# Changing a minibinder against a Neisseria gonorrhoeae phage associated protein

The target was a phage associated protein from Neisseria gonorrhoeae.

Target sequence: MSYLEDVKNALRVIDNLCKEALKEPESLEGYIDEIRDKADEADTSLEFLKDVINYGISDLKNVIEVFEDCV

Starting binder sequence: NKEVAEMEKEKDELREAVENGNPGIDFPLIDYERKLKKKLAKALKKGDKKKLKKYLKIAKDLLDIFELFKKKVDEDLEEDND

The predicted pose of the binder on its target:
Amino acid sequence: MSYLEDVKNALRVIDNLCKEALKEPESLEGYIDEIRDKADEADTSLEFLKDVINYGISDLKNVIEVFEDCV
Amino acid sequence: NKEVAEMEKEKDELREAVENGNPGIDFPLIDYERKLKKKLAKALKKGDKKKLKKYLKIAKDLLDIFELFKKKVDEDLEEDND
Repeated sequence: MSYLEDVKNALRVIDNLCKEALKEPESLEGYIDEIRDKADEADTSLEFLKDVINYGISDLKNVIEVFEDCV
Repeated sequence: NKEVAEMEKEKDELREAVENGNPGIDFPLIDYERKLKKKLAKALKKGDKKKLKKYLKIAKDLLDIFELFKKKVDEDLEEDND
């Protein structure tokens, strides 16, 4: 499982939905709804990715500080 | 020594994956940090200062890898236009 992979995959799906909408313009509203839903998924995954990165950096800095006192 | 060497090898693999833009690297980084913290705690409990120093060096390297990952993710976001 990977949030970065989820973001990149969502962007690929959106690109494909755009291409399909051009082939079938009578269904444009349906494609726009799917694009909006997928964009919301990508945004959620991106926020989780940012949280994971920032937590990892902060936690690791604390770990380094604590254990440097033990050596 | 084999234990430390395996952790160093895994660290180098993670650095390479981040440098190559592997999209599945975020959870492997978290899992590795969790594993490294356990190794540090165990080395401290046993009073094994050689392992403690080696794992601490690895922790500093891992921090550099996390910082590189953040930089690459931030660059990707800056390249996206509205």

All structures and outcomes here came from computational predictions, and none was measured.

## Design 1: E33D

In our computational screen, E33D in the binder's second helix was predicted to leave binding about the same. E33 had rested against target L60, with its negative charge close to that of target D59. The shorter aspartate lost the L60 contact and kept the pairing of like charges. The starting binder remained the parent sequence, the best so far and the basis for the next change.

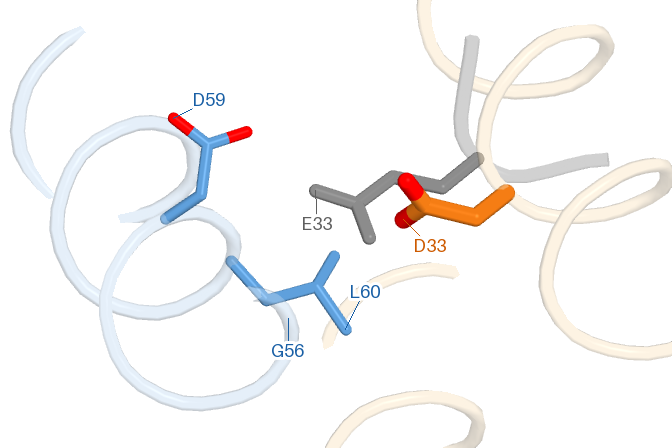
E33D is shown with the old side chain in gray, the new one in orange, and target G56, D59 and L60 in blue. In every panel, a dashed line is a polar contact in that particular model; the text follows the consensus of the predictions, so the two can differ.

## Design 2: K53R

With K53R in its third helix, the binder ranked alongside the parent sequence in predicted binding. Lysine and arginine, both long and positively charged, each lay against target V71. The change was not kept.

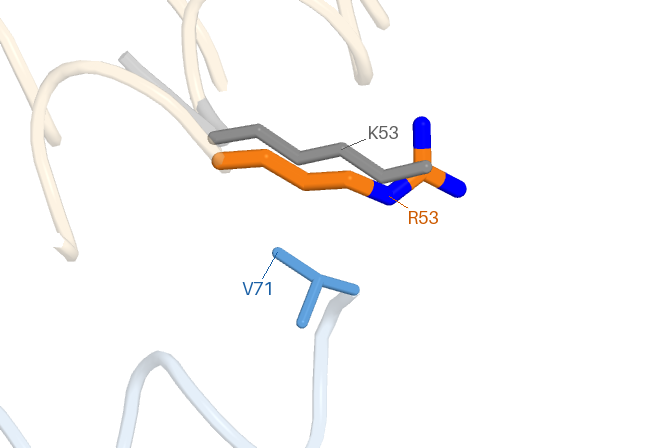
K53R is shown beside target V71.

## Design 3: D26L

The modelled grip of the D26L variant neither tightened nor loosened. In the second helix, D26 had touched target S2 and L49 and formed hydrogen bonds with S2 and the backbone of Y3 and L4. Leucine exchanged all this for contact with target V52. Hydrophobic packing may have offset the lost bonds, but D26 stayed.

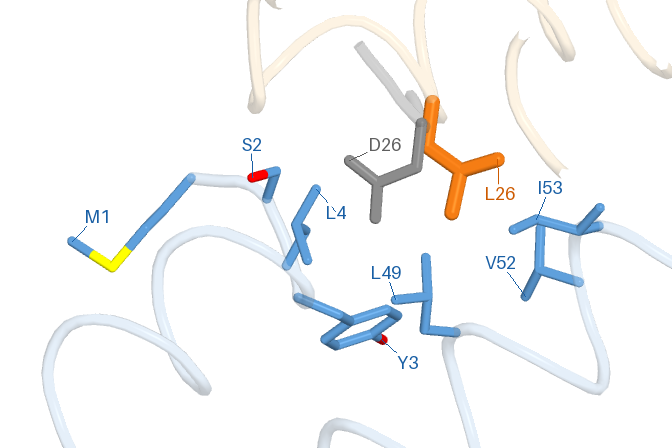
D26L is shown with target S2, Y3, L4, L49 and V52.

## Design 4: L77F

After L77F in the third helix, the binder was predicted to hold the target more tightly than the parent sequence did. Leucine had reached only target L46, whereas phenylalanine also met L4 and V7. The larger ring probably filled this hydrophobic patch more completely. L77F was carried forward.

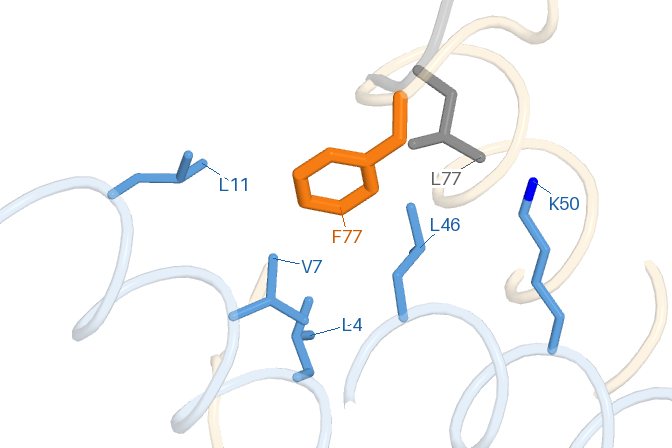
L77F is shown among target L4, V7, L11, L46 and K50.

## Design 5: G24K and F66W

Together, G24K in a binder loop and F66W in the third helix were predicted to strengthen binding. Glycine had only grazed target S2 and E5; lysine lay against both and formed a salt bridge with E5. Tryptophan kept the old ring's contacts with target G56 and I57 and traded L60 for I53. Elsewhere, binder E67 lost its salt bridge to target K61, and binder K70 its hydrogen bond to target N54.

The new charge pair, the broader ring or both could have supplied the gain. Both changes entered the parent sequence.

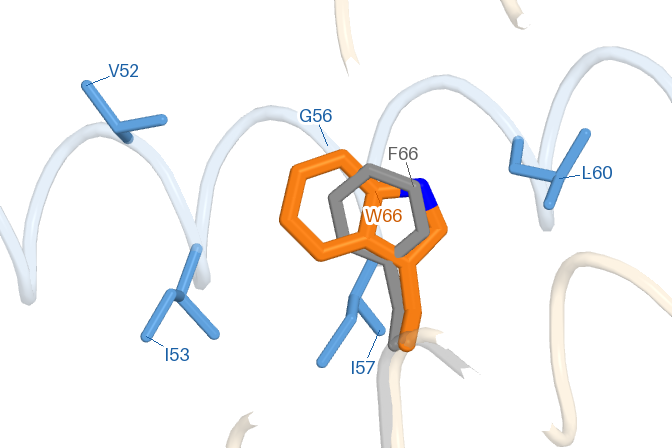
F66W is shown with target V52, I53, G56, I57 and L60.

## Design 6: L56F

With L56F in the third helix, predicted binding ranked level with that of the parent sequence. Phenylalanine met the same target residues as leucine (I64, F67, E68 and V71), while binder A59 and K60 lost contact with target I64. The extra bulk found no new partner, and L56 was retained.

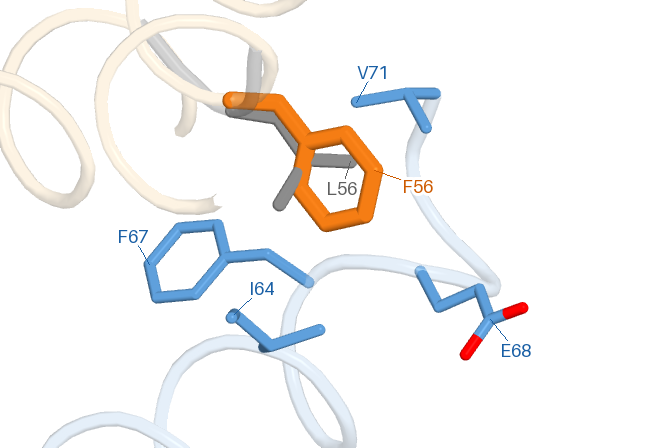
L56F is shown with target I64, F67, E68 and V71.

## Design 7: D26Y, K37L, A59D and E67R

The computed grip loosened greatly with D26Y and K37L in the second helix and A59D and E67R in the third. The variant could not be placed reliably on the target, so only the old contacts offered clues.

D26Y removed the carboxylate that bonded to target S2, Y3 and L4, and K37L removed the charge paired with target D59. A59D introduced a charge where alanine had met hydrophobic target I64. Binder E67 had scarcely reached the target. No single change could be blamed, and all were discarded.

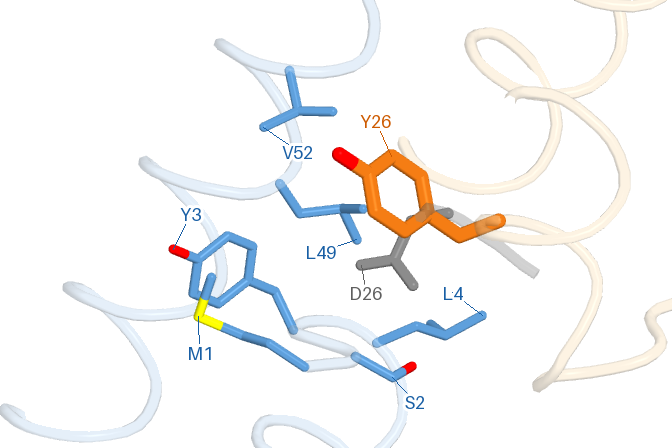
D26Y is shown with target M1, S2, Y3, L4, L49 and V52.

## Design 8: K2A, F27Q, E33H and E79D

After K2A, F27Q, E33H and E79D, the binder was expected to hold on more tightly than the parent sequence. Binder positions 2, in the first helix, and 79, in a loop, made no lasting target contact before or after. In the second helix, Q27 kept contact with target M1 but gave up S2 and Y3. H33 still lay against target G56 and L60 and now formed a hydrogen bond with D59. Binder K70 also regained its bond to target N54.

Replacing a charge repulsion with a hydrogen bond plausibly helped, although E33H was never tested alone. All four changes were carried forward.

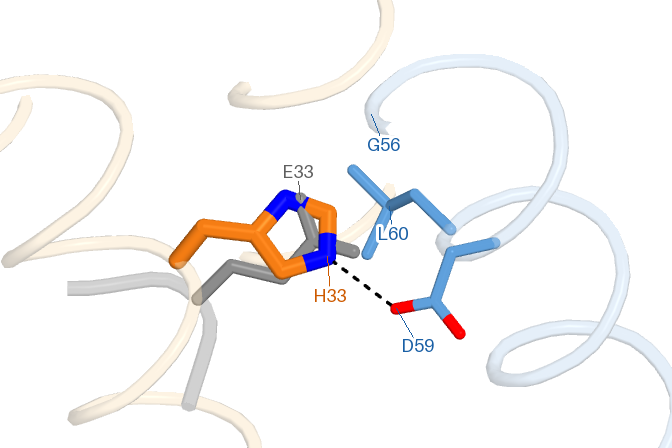
E33H is shown beside target G56, D59 and L60.

## Design 9: K9A

The screen predicted essentially unchanged binding for K9A. Neither residue at this first-helix position engaged the target consistently, and the change was dropped.

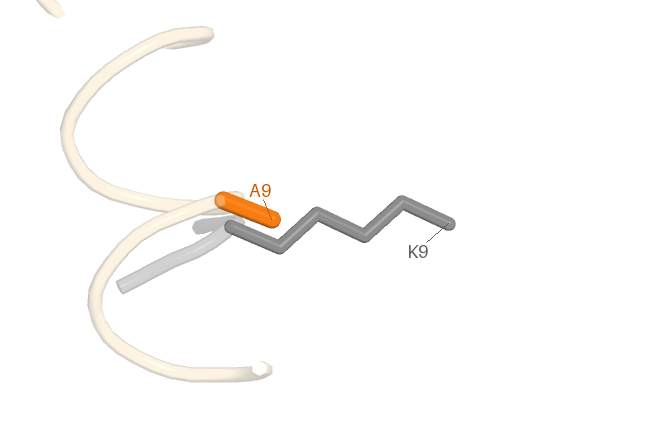
K9A is shown with no target residue near enough to draw.

## Design 10: K70R

With K70R in the third helix, the binder ranked beside the parent sequence in the predictions. Arginine reproduced lysine's packing against target I53 and I57 and its hydrogen bond to N54. Either long, polar-tipped side chain seemed to suit the site, and K70 stayed.

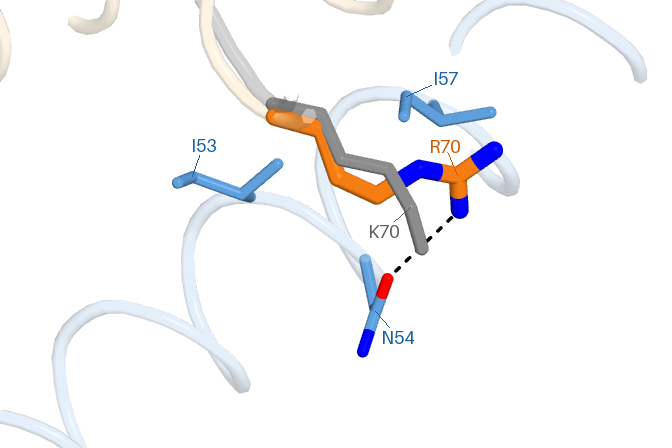
K70R is shown with target I53, N54 and I57.

## Design 11: E78G

The predicted grip of the E78G variant was neither tighter nor looser. This loop glutamate had no stable target contact, and glycine only brushed target K50, so there was apparently little to lose. The parent sequence stood.

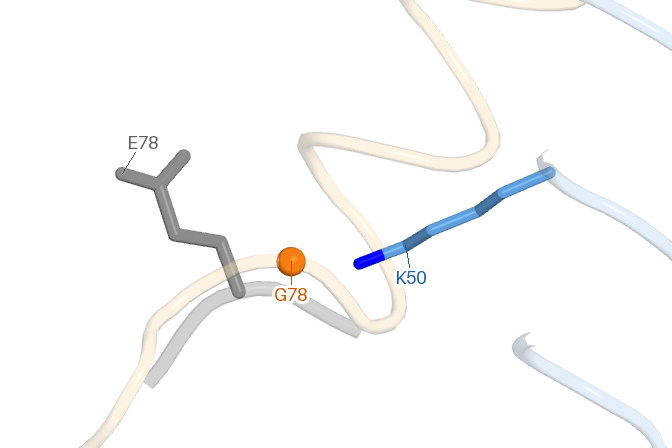
E78G is shown near target K50.

## Design 12: K60R and K70R

After K60R and K70R in the third helix, the modelled binder held on about as tightly as the parent sequence. R60 preserved the salt bridge to target E68 but lost contact with I64, while R70 again matched lysine's contacts. A salt bridge appeared between binder E78 and target K50 without a net benefit. Neither change was kept.

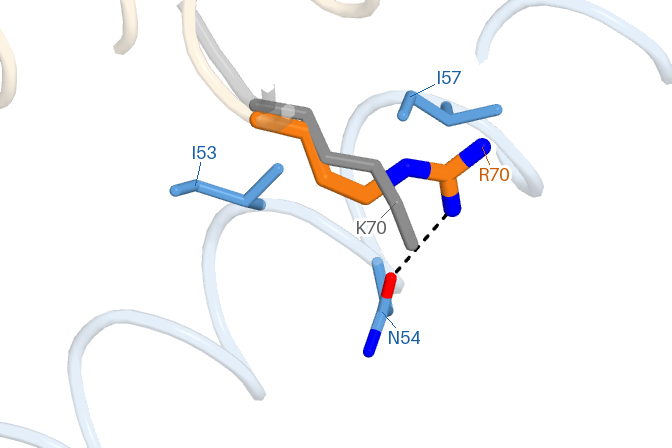
K70R is shown beside target I53, N54 and I57.

## Design 13: K60F

In the screen, K60F was predicted to leave binding much as it was. Phenylalanine lay against target I64 and E68 but could not form lysine's salt bridge with E68. That bridge therefore seemed dispensable, or replaceable by packing. K60 remained.

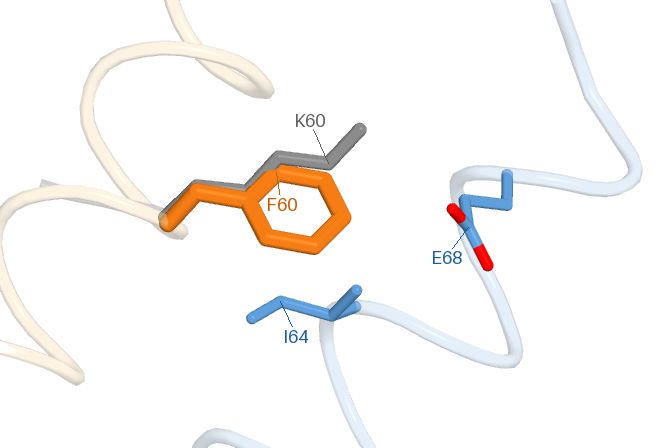
K60F is shown with target I64 and E68.

## Design 14: E67Y

With E67Y in the third helix, the binder ranked alongside the parent sequence in computed binding. Tyrosine kept glutamate's contact with target I57 and added packing and a hydrogen bond with K61. The contacts did not explain why this brought no gain, and the change was set aside.

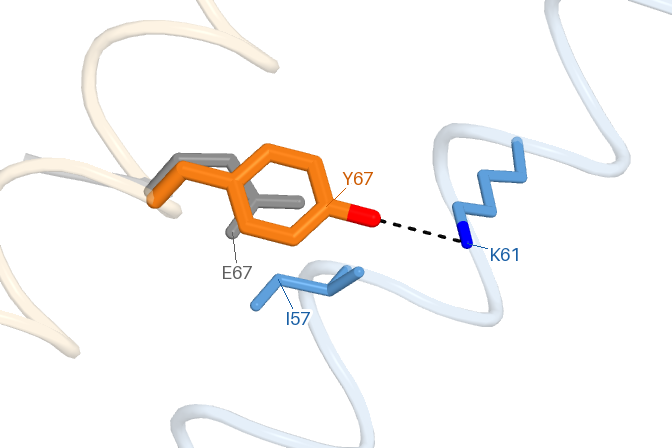
E67Y is shown with target I57 and K61.

## Design 15: K24A, D26Y, L40I and L44S

The modelled grip loosened sharply with K24A in the loop and D26Y, L40I and L44S in the second helix. A24 lost the salt bridge to target E5. Y26 lay against target S2, Y3, L49 and V52 but made none of aspartate's hydrogen bonds. I40 kept target F67 and added V63, whereas S44 kept F67 and lost C70. Binder L52 also parted from target F67.

Lost polar bonds and thinner hydrophobic packing may both have contributed. D26Y had again accompanied a large decline, but was not isolated. The parent sequence was retained.

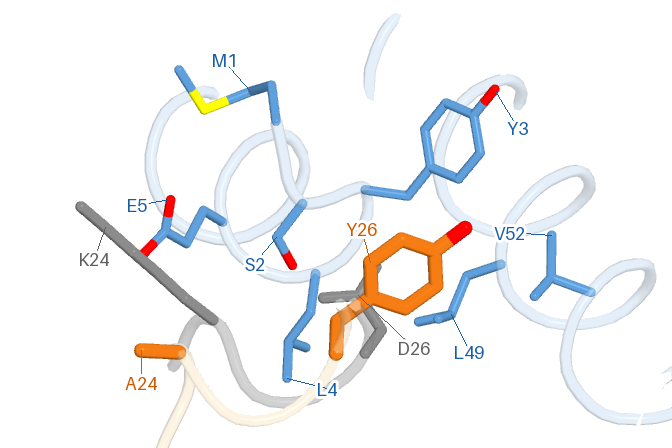
D26Y and K24A are shown with target S2, Y3, L4, E5, L49 and V52.

## Design 16: I25M, L63P, W66I and F77M

After I25M in the second helix and L63P, W66I and F77M in the third, the binder was predicted to hold on far more loosely than the parent sequence. Binder position 25 had little target contact either way. L63 had met target I57, L60, K61 and I64, but proline reached only L60. I66 lost target I53 and G56, and M77 lost target L4 and L11.

The combined loss of packing probably mattered, and proline, which lacks a backbone amide hydrogen, may also have disturbed the helix. None of the changes was kept.

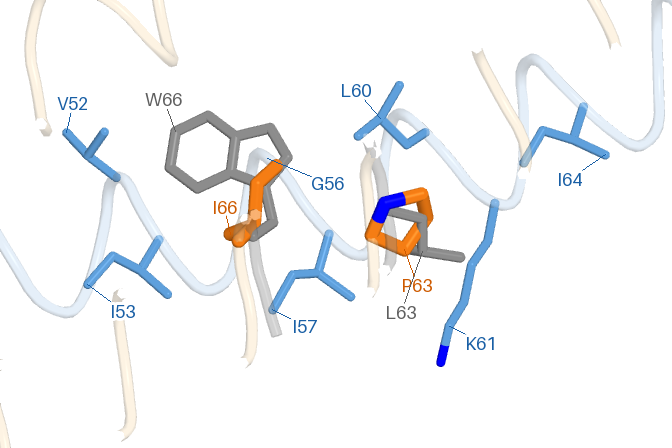
W66I and L63P are shown with target I53, G56, I57, L60, K61 and I64.

## Design 17: K24Q, H33Y, L40D and K53E

The combination of K24Q, H33Y, L40D and K53E was predicted to weaken binding. In the loop, Q24 replaced the salt bridge to target E5 with a hydrogen bond. In the second helix, Y33 still bonded to target D59 and added bonds to the backbone of D59 and L60, but lost G56. Binder D40 and E53 stayed against target F67 and V71, respectively, while binder L44 and L52 both lost F67.

Negative charges beside this hydrophobic patch may have been costly, as may the lost salt bridge. The changes were discarded.

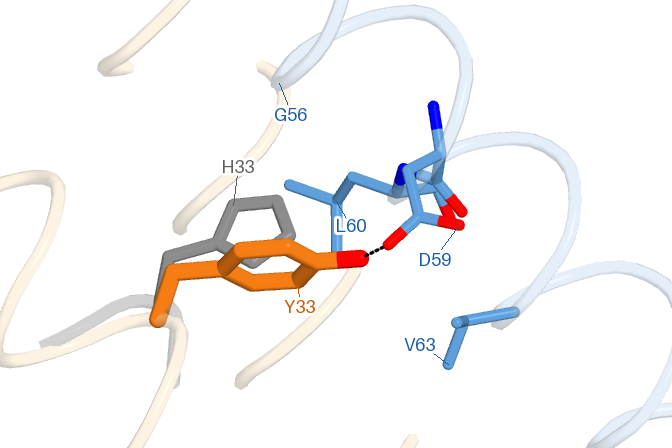
H33Y is shown with target G56, D59, L60 and V63.

## The resulting binder

Design 8 was the best overall, with far stronger predicted binding than the start and a confidently modelled interface. It carried K2A, G24K, F27Q, E33H, F66W, L77F and E79D.

Final binder sequence: NAEVAEMEKEKDELREAVENGNPKIDQPLIDYHRKLKKKLAKALKKGDKKKLKKYLKIAKDLLDIWELFKKKVDEDFEDDND

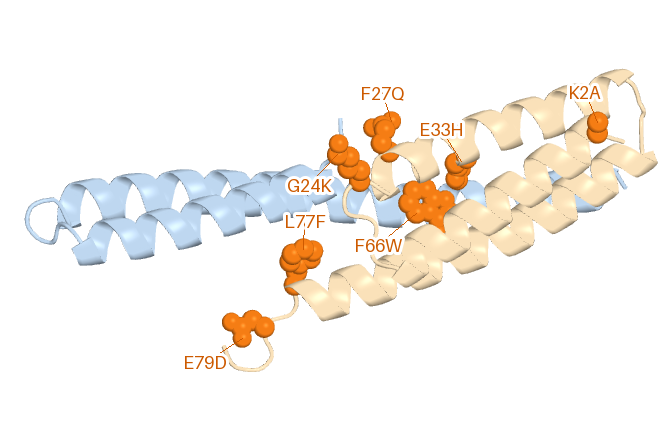
The final complex is shown with the target in pale blue, the binder in pale orange and the changed side chains as orange spheres.

The predictions favored a hydrophobic face along the binder's third helix: L52 and L56 against target F67 and V71, L63 and W66 around target I57, and F69 and V73 against target L49 and I53. An aromatic ring at binder position 77, reaching target L4, V7, L11 and L46, was the only gain traced to a single change. Binder L40 and L44 covered target F67 from the second helix.

Around this face, the favored designs carried complementary polar groups: lysine at 24 for target E5, and histidine at 33 and lysine at 37 for target D59. Aspartate at 26 bonded to the target's N-terminal residues, though leucine was tolerated. Larger side chains at binder positions 53, 56, 60, 67 and 70 brought no predicted benefit.

The predictions disfavored combinations that included tyrosine at 26, proline at 63, smaller residues at 66 and 77, loss of the lysine at 24 or 37, or acidic residues against the target's hydrophobic surface. These were tested only in groups, so their individual costs remained uncertain.